# An antibody Fv against ribosome-binding factor A

The surface this antibody covers is a bend, where a strand runs through a short loop into a helix and acidic side chains sit among hydrophobic ones. It belongs to ribosome-binding factor A from Candidatus Doudnabacteria, or possibly one domain of that protein.

Target sequence: MSRRTDRVSSLLKQEAGRFLQGMELGAMVTVSKVETSEDLRHAKASITILPSDELTEKMVLAKIAESLYEIQGSINRKLAMKVVPRVAFVVDYSQAYVSRISKLLKQSHEDKDAV

Starting design: VH: EVKLEESGGGLVQPGGSMKLSCAASGFDFGDYRMDWVRQSPEKGLEWVAEIRIKSNSYAIHYAESVKGRFTVSRDDSKSSVYLQMNSLRAEDTGIYYCSGHSYEYWGQGTLVTVSA VL: QVVLTQSPGIMSASPGEKVTITCSASSSVLIVYWFQQKPGTSPKLWIYSTSNLASGVPARFRGSGSGTSYSLTISRMEAEDAATYYCQQILEKPHTFGGGTKLEIK

The predicted pose of the binder on its target:
């Protein structure tokens, strides 16, 4: 991986994460990594989904697919590059990462349950 | 088209053992977590165990009430999941279901009765 | 473990009536599943991920909620909707079910 692809991957991770956080996905979704091709034309965004469940995952991916044009447009505007990678989303099945996020989410919701 | 069929239930004395089987067809069995859930009038629906897929190293989890006494296993080549139940107690009485594809599919259940 | 408390335990509704069944969790669960069960049959997945109708479920059903408070609503009760409904959380193991709500037709 070149330094340029690493920088693009980091920017894509930040912008994709921000956009997904604002969507009503019906689950907790986090971008865990982004892998950008050497020619900068394509990127794969790996996401983690809580709870980890096949139907929930399918539902989230369908909602992302329905909004992909808007997601890509937001990324394109924010990165302001001549060539902005076309982003595809896939599920990341890392159990350790999912366990850590579930624990943090319970702490956050317990702090906010007064609302 | 999708079918889950439990078998192996029956009457057993306390302290006894029993092995349940669940045969699956009509979906890509090896790609989905399988769960055992039981139902009784006294406790309602109660999750018993899960067994995950090969890419999750076949990770297994049990309800505390059965841990150490029950063993779940699967054989992807036979599209089957099993529940070995040992040291059975009266409170284990109920209808045992296997469930797959994120609880989308359920078998008909097999009755386990633990009675002196 | 997370305890799910369903309310009411039993209720009756006339045809055409709006029905609401609630599920309260002892801690935040993010989503719930709902199951319908009729006597002598196994549970059927009815609503998944809080608000998504399972295949074949009539559009008069709606699921909603977040955090610790979830509901299943039938906009207009029909006789075939008489059944017991269970909520379930799948965030933490053990996956836990509510005690059920028996819905009867008047």
């Amino acid at each position: 991986m070149s330094r340029r692809t690493d920088r693009v991957s980091s920017l894509l991770k930040q912008e994709a994460g921000r956009f997904l956080q604002g969507m009503e996905l019906g689950a907790m979704v986090t971008v865990s990594k982004v892998e950008t091709s050497e020619d900068l034309r394509h990127a794969k965004a790996s996401i983690t989904i809580l709870p980890s469940d096949e139907l929930t995952e399918k539902m989230v991916l369908a909602k992302i697919a329905e909004s992909l044009y808007e997601i890509q447009g937001s990324i394109n505007r924010k990165l302001a590059m001549k060539v902005v990678p076309r982003v595809a989303f896939v599920v990341d099945y890392s159990q350790a990462y999912v366990s850590r996020i579930s624990k943090l989410l319970k702490q956050s919701h317990e702090d906010k349950d007064a609302v | 088209e999708v079918k889950l069929e439990e078998s192996g239930g029956g009457l057993v004395q306390p302290g006894g053992s029993m092995k349940l089987s669940c045969a699956a067809s009509g979906f890509d069995f090896g790609d989905y977590r399988m769960d055992w859930v039981r139902q009784s009038p006294e406790k309602g629906l109660e999750w018993v165990a899960e067994i995950r897929i090969k890419s999750n190293s076949y990770a297994i989890h049990y309800a505390e009430s059965v841990k150490g006494r029950f063993t779940v296993s699967r054989d992807d080549s036979k599209s089957s999941v099993y529940l070995q139940m040992n040291s059975l107690r009266a409170e284990d009485t109920g209808i045992y279901y296997c469930s797959g594809h994120s609880y989308e599919y359920w078998g008909q259940g097999t009755l386990v009765t633990v009675s002196a | 473990q997370v305890v799910l408390t369903q309310s009411p335990g039993i209720m009756s509704a006339s045809p055409g009536e709006k029905v609401t069944i609630t599920c309260s969790a002892s801690s935040s669960v993010l989503i719930v599943y709902w199951f319908q069960q009729k006597p002598g049959t196994s549970p059927k997945l009815w609503i998944y991920s809080t608000s998504n109708l399972a295949s074949g479920v009539p559009a008069r059903f709606r699921g909603s909620g977040s955090g610790t408070s979830y509901s299943l609503t039938i906009s207009r009760m029909e006789a075939e909707d008489a059944a017991t409904y269970y909520c379930q959380q799948i965030l933490e193991k053990p996956h836990t079910f509510g005690g059920g709500t028996k819905l009867e037709i008047k």

All structures and binding changes here are computational predictions, not observations. Numbering runs sequentially along each chain rather than following an antibody scheme. Binder residues are marked VH or VL, and unmarked ones are the target's.

Initially, VH Arg33 forms salt bridges with Asp53 and Glu54, while VL covers Leu50, Pro51 and Leu55. Each step mutates the reference, meaning the best design so far.

## The acidic bend and its flanks

Step 1 tries VH Ser102Gln and VL Ile31Thr, and binding drops sharply, per the model. In CDR-H3, VH Ser102 hydrogen-bonds to Asp53, Glu54 and the backbone at the helix start, while VL Ile31 rests on Pro51. The variant cannot be placed reliably. Glutamine may be too long for the serine's niche, though either mutation could be responsible. The reference stays.

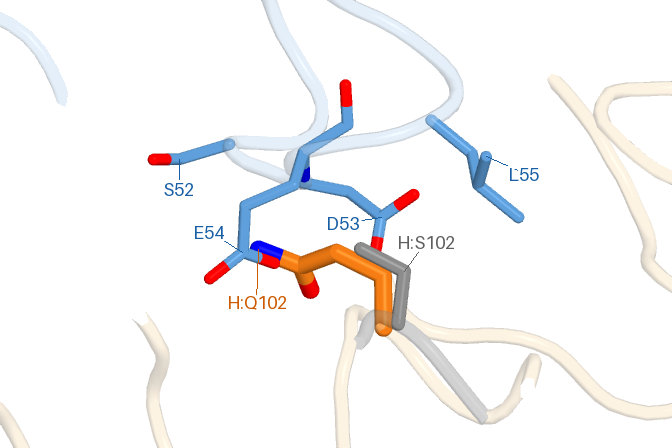
VH Ser102Gln beside Asp53, Glu54 and Leu55, with the old side chain gray, the new one orange and target residues blue. In every panel, a dashed line is a polar contact in that particular model; the description keeps to bonds found in a majority of the models.

Under step 2's VH Asn56Arg and VL Glu92Tyr/Lys93Tyr, predicted affinity moves upward. VH Asn56 only grazes the target, but arginine forms a salt bridge with Glu57, hydrogen-bonds to Ser52 and lies against Tyr93. The pose shifts, pairing VH Arg52 with Glu54. Neither new tyrosine makes a steady contact, so arginine's reach and charge seem the likeliest explanation. All three mutations enter the reference.

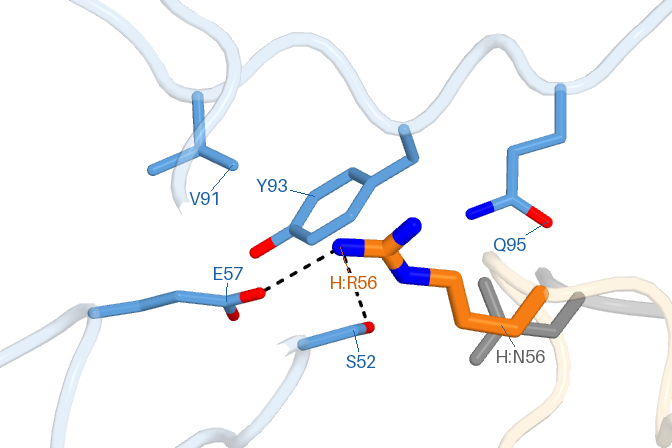
VH Asn56Arg near the target's Ser52, Glu57 and Tyr93.

There is reason to expect that step 3, VH Asp31Lys with VL Leu91Val, makes binding much weaker. VH Asp31 only brushes Glu54, whereas VL Leu91 sits against Pro51. No dependable pose emerges. Lysine would seem to suit an acidic neighbor, so valine's shorter reach is a plausible, unproven cause. Neither is kept.

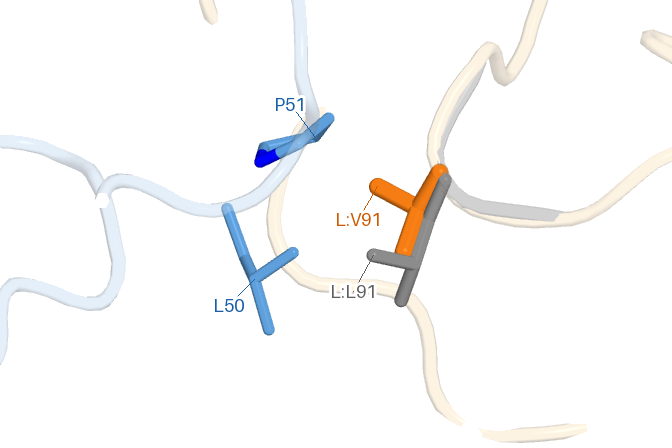
VL Leu91Val beside Leu50 and Pro51.

For step 4, VH Arg56Phe with VL Leu30Pro, the model reports severely impaired binding. Phenylalanine cannot reproduce arginine's bonds to Glu57 and Ser52. Proline may distort CDR-L1, where VL Leu30 covers Met28, Leu50 and Pro51. The variant's placement is uncertain, and it is dropped.

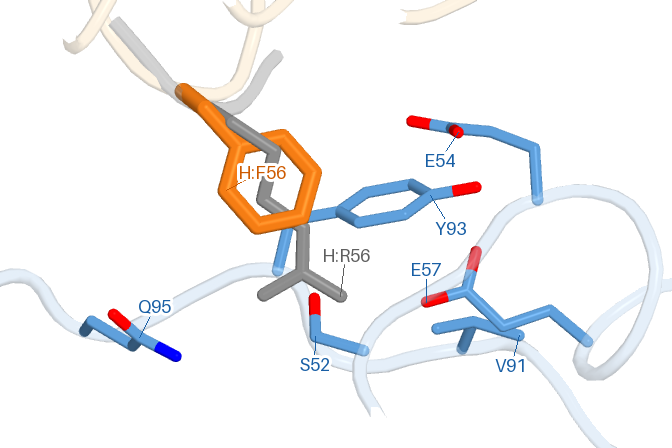
VH Arg56Phe near the target's Ser52, Glu57 and Tyr93.

## The light chain's footprint and CDR-H2

Step 5 compares VH Ser55Phe and VL Val29Met/Ser49Leu with the reference, and the computed outcome is negative for binding. Phenylalanine settles against the target's Tyr93, while methionine loses a faint contact with Pro51. VL Leu49 touches Thr56 and Met59 but lacks serine's hydrogen bond to Thr56. VL Tyr33 also lets go of Asp53, and VL Tyr48 of Leu55. The added bulk apparently fails to offset these losses, and the reference stands.

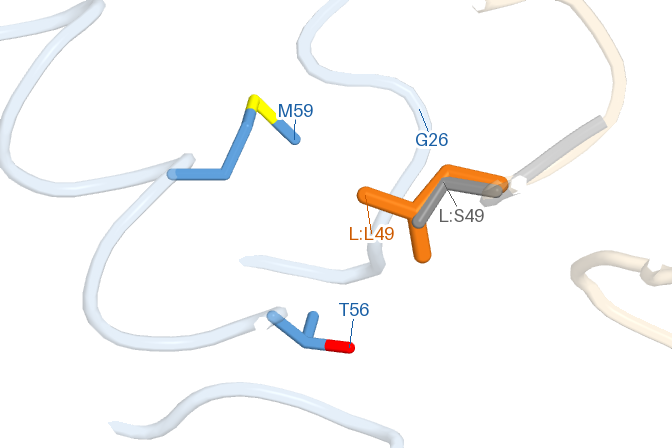
VL Ser49Leu beside Gly26, Thr56 and Met59.

Step 6 tries VH Ile53Ser and VL Leu30Ile, and modelled binding rises. Serine gives up most of VH Ile53's contact with Glu54. VL Ile30 keeps Met28 and Leu50, trading Pro51 for Ala27 and Leu105, and VH Ser102 regains a hydrogen bond to Glu54 lost in step 2. Isoleucine may fit this hydrophobic patch better, and serine may suit an acidic neighbor. Both carry forward.

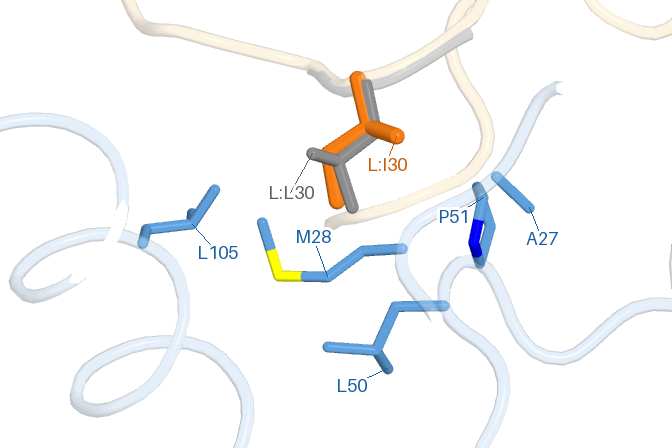
VL Leu30Ile among Ala27, Met28, Leu50, Pro51 and Leu105.

Under step 7's VH Glu104Ser and VL Tyr33Val/Tyr92Trp, expected affinity moves steeply downward. In the reference, VH Glu104 skims Leu55, VL Tyr33 hydrogen-bonds to Asp53, and VL Tyr92 now leans on Leu105. Valine cannot make that bond and tryptophan needs more room, but without a trustworthy pose the cause stays open. All three are discarded.

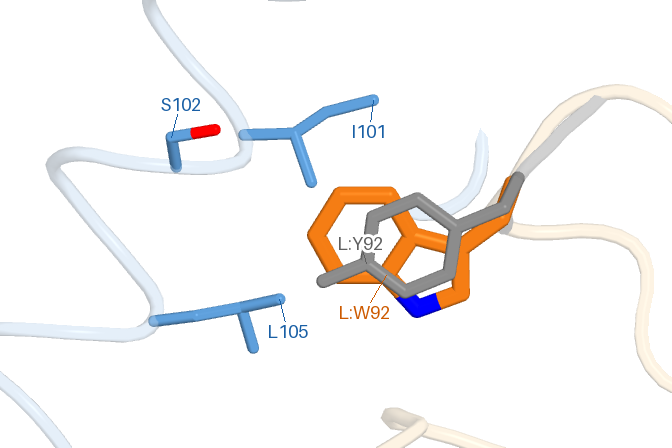
VL Tyr92Trp near the target's Ile101, Ser102 and Leu105.

There is reason to expect that step 8, VH Arg52Tyr with VL Ile90Pro, makes binding far weaker. Tyrosine removes the charge that pairs with Glu54. Proline replaces a side chain lying against Pro51 and Asp53, and may bend CDR-L3. The model cannot settle on a pose, and the reference is unchanged.

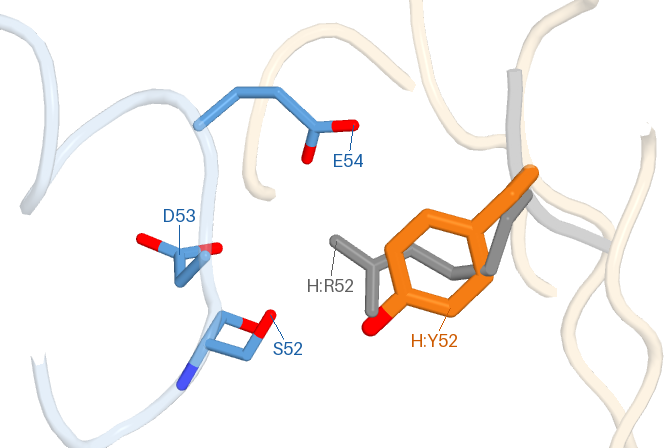
VH Arg52Tyr beside Ser52, Asp53 and Glu54.

## Around the start of the helix

For step 9, VH Tyr32Trp/Ser55Pro, the model reports improved binding. VH Tyr32 touches Glu54 and hydrogen-bonds to Lys58; tryptophan gives up that bond but spreads across Glu54, Leu55 and Lys58. VH Ser102 again loses a bond to Glu54. Proline, like serine before it, hardly reaches the target's Tyr93. Broader packing or a stiffer CDR-H2 could explain the gain, and both mutations stay.

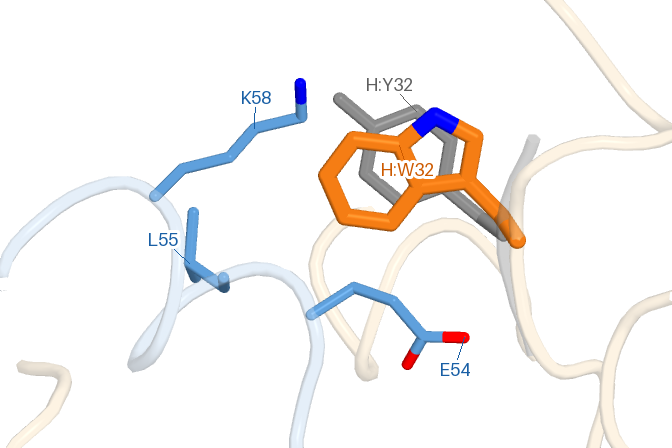
VH Tyr32Trp beside Glu54, Leu55 and Lys58.

Step 10 sets VL Ile31Asn/Tyr33Leu against the reference, with a computed outcome positive for binding. Asparagine preserves the Pro51 contact and adds a hydrogen bond to the Gly26 backbone, a natural partner for its amide. Leucine loses tyrosine's bond to Asp53 and has no steady target contact. That bond therefore looks dispensable here and may not explain step 7. This pair joins the reference.

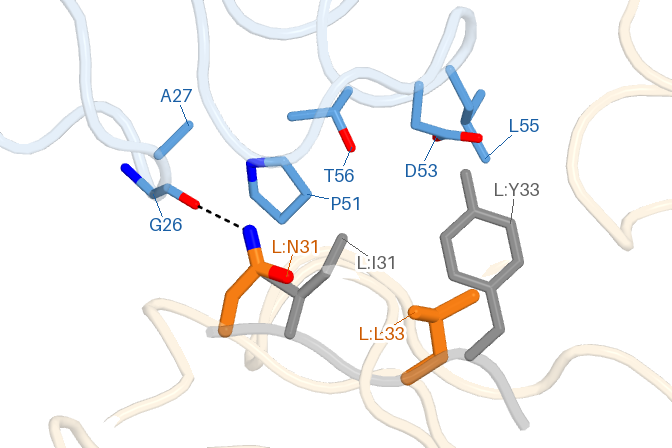
VL Ile31Asn/Tyr33Leu near Gly26, Pro51 and Asp53.

Step 11 tries VH Ser102Phe/Glu104Ile and VL Tyr92Met, and binding falls heavily, per the model. Phenylalanine puts a large ring where serine bonds to Asp53 and the Leu55 backbone. The other mutations alter side chains touching Leu55 and Leu105, respectively. No convincing pose results. As in step 1, crowding at the helix start is a suspect, and nothing is kept.

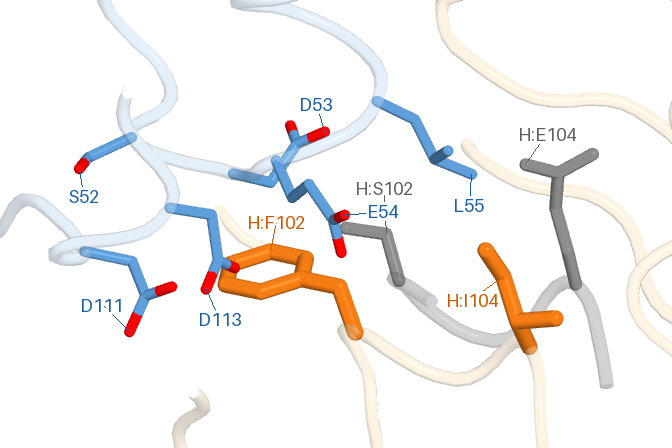
VH Ser102Phe/Glu104Ile near Ser52, Asp53, Glu54 and Leu55.

Under step 12's VH Arg56Glu and VL Tyr93Met, predicted affinity moves downward. Glutamate still touches the target's Tyr93, but arginine's salt bridges to Glu54 and Glu57 vanish, as does the one from VH Arg52 to Glu54. Methionine loses only a glancing contact with Tyr97. Placing an acid among acids is the probable cost, so the reference holds.

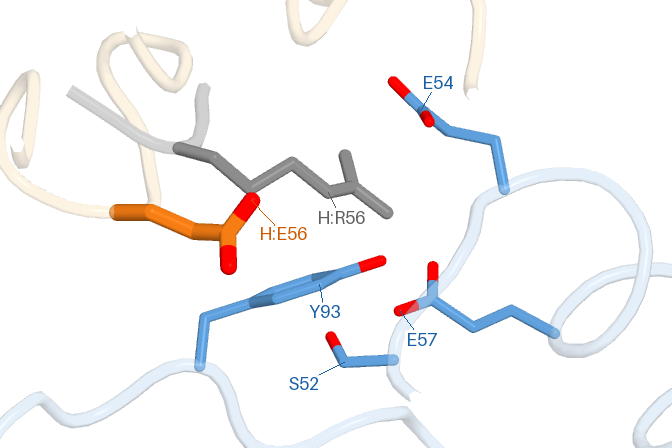
VH Arg56Glu near the target's Ser52, Glu54, Glu57 and Tyr93.

There is reason to expect that step 13, VH Ser102Thr/Glu104Phe with VL Tyr48Gly, weakens binding greatly. All three original residues touch Leu55, and VL Tyr48, in the framework, also covers Met59. Glycine removes that cover, while threonine keeps a hydroxyl but adds a methyl. The resulting pose is too uncertain to separate their effects, and the variant is set aside.

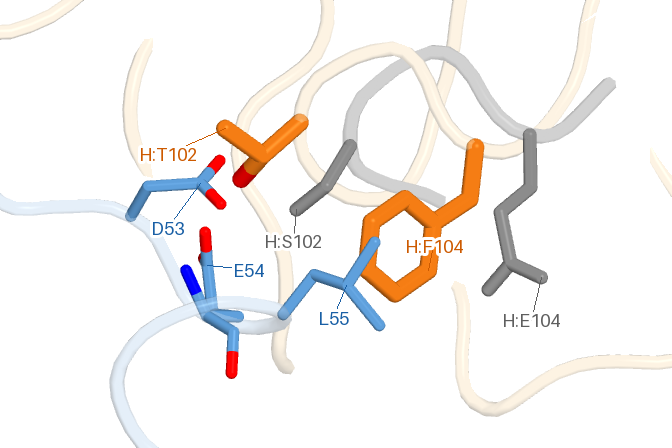
VH Ser102Thr/Glu104Phe beside Asp53, Glu54 and Leu55.

## CDR-H1, CDR-H2 and CDR-L2

For step 14, VH Arg33Asn with VL Ser49Thr, the model reports better binding. Asparagine surrenders the salt bridge to Asp53 but keeps the backbone hydrogen bond to Glu54 and adds another bond to that residue. Threonine rests on Thr56 and Met59, which serine by now only skims. VH His101 moves against Glu54 and Leu55, while VH Trp32 loses its packing. The shorter VH Asn33 may let CDR-H3 sit closer. Both mutations are adopted.

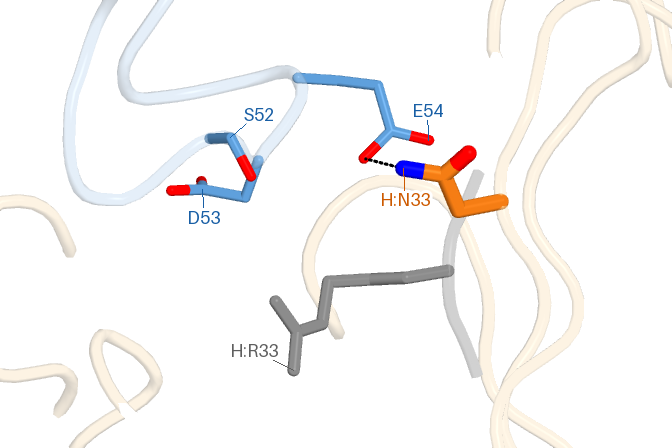
VH Arg33Asn beside Ser52, Asp53 and Glu54.

Step 15 weighs VH Arg52Ser/Pro55Trp against the reference, and the computed outcome is unfavorable for binding. Serine removes a like-charge encounter with Arg100, but also arginine's hydrogen bond to the Ser52 backbone. Tryptophan reaches the target's Tyr93, yet VH Arg56 loses its bond there and VH Asn33 loses one to Glu54. The lost bonds seem to outweigh the new packing, so neither mutation stays.

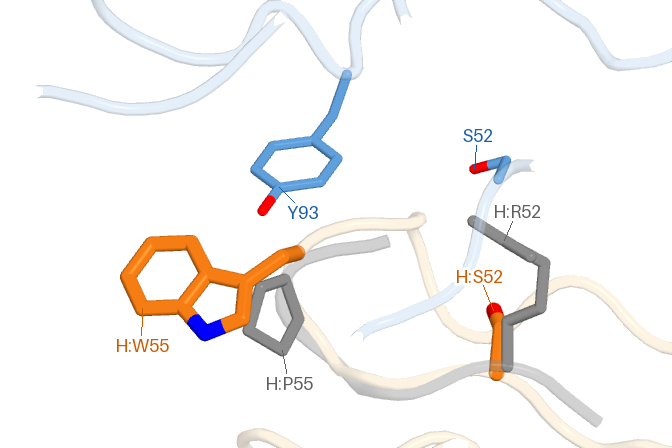
VH Arg52Ser/Pro55Trp near the target's Ser52 and Tyr93.

Step 16 tries VH Arg56Tyr and VL Thr49Ile, and modelled binding drops. Tyrosine still touches the target's Tyr93 but offers Glu57 a hydrogen bond in place of a salt bridge. Isoleucine adds a Gly26 contact, while VL Ile30 and VL Leu91 both leave Leu104. Lost charge or extra bulk could be to blame, and the reference remains.

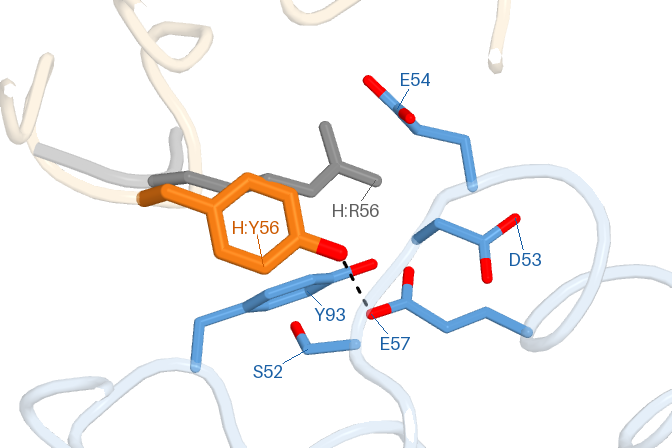
VH Arg56Tyr near the target's Ser52, Glu57 and Tyr93.

## What this target wants

The best design comes from step 14, with a confidently modelled interface and far better predicted binding than the start. It carries VH Tyr32Trp/Arg33Asn/Ile53Ser/Ser55Pro/Asn56Arg and VL Leu30Ile/Ile31Asn/Tyr33Leu/Ser49Thr/Glu92Tyr/Lys93Tyr.

Final design: VH: EVKLEESGGGLVQPGGSMKLSCAASGFDFGDWNMDWVRQSPEKGLEWVAEIRSKPRSYAIHYAESVKGRFTVSRDDSKSSVYLQMNSLRAEDTGIYYCSGHSYEYWGQGTLVTVSA VL: QVVLTQSPGIMSASPGEKVTITCSASSSVINVLWFQQKPGTSPKLWIYTTSNLASGVPARFRGSGSGTSYSLTISRMEAEDAATYYCQQILYYPHTFGGGTKLEIK

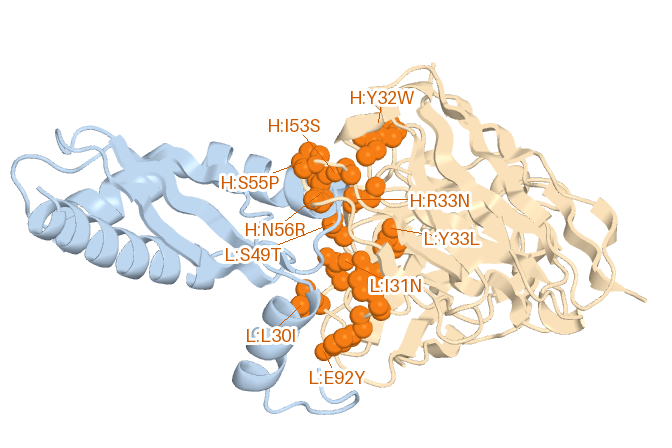
The whole final complex, with the target pale blue, the binder pale orange and side chains that differ from the start as orange spheres.

Because no step changes a single residue, individual preferences are inferences. Around Asp53, Glu54 and Leu55, the predictions favor compact hydrogen-bonding side chains, VH Ser102 and VH Asn33, supported by VH His101. Farther out they favor long, positive ones: VH Arg56 for Glu57 and VH Arg52 for the Ser52 backbone.

On the light chain, they favor aliphatic VL Ile30, VL Ile90 and VL Leu91 over the patch around Leu50 and Pro51. VL Asn31 supplies an amide for the Gly26 backbone, and a modest VL Thr49 fits against Thr56 and Met59. Aromatic VL Tyr48, VL Tyr92 and VL Tyr93 cover Leu55, Ile101 and Tyr97, respectively.

The predictions argue against enlarging VH Ser102, replacing VH Arg52 or VH Arg56, and stripping away VL Tyr48. They also disfavor designs with aromatics at VH position 55, leucine or isoleucine at VL position 49, or proline at VL positions 30 and 90.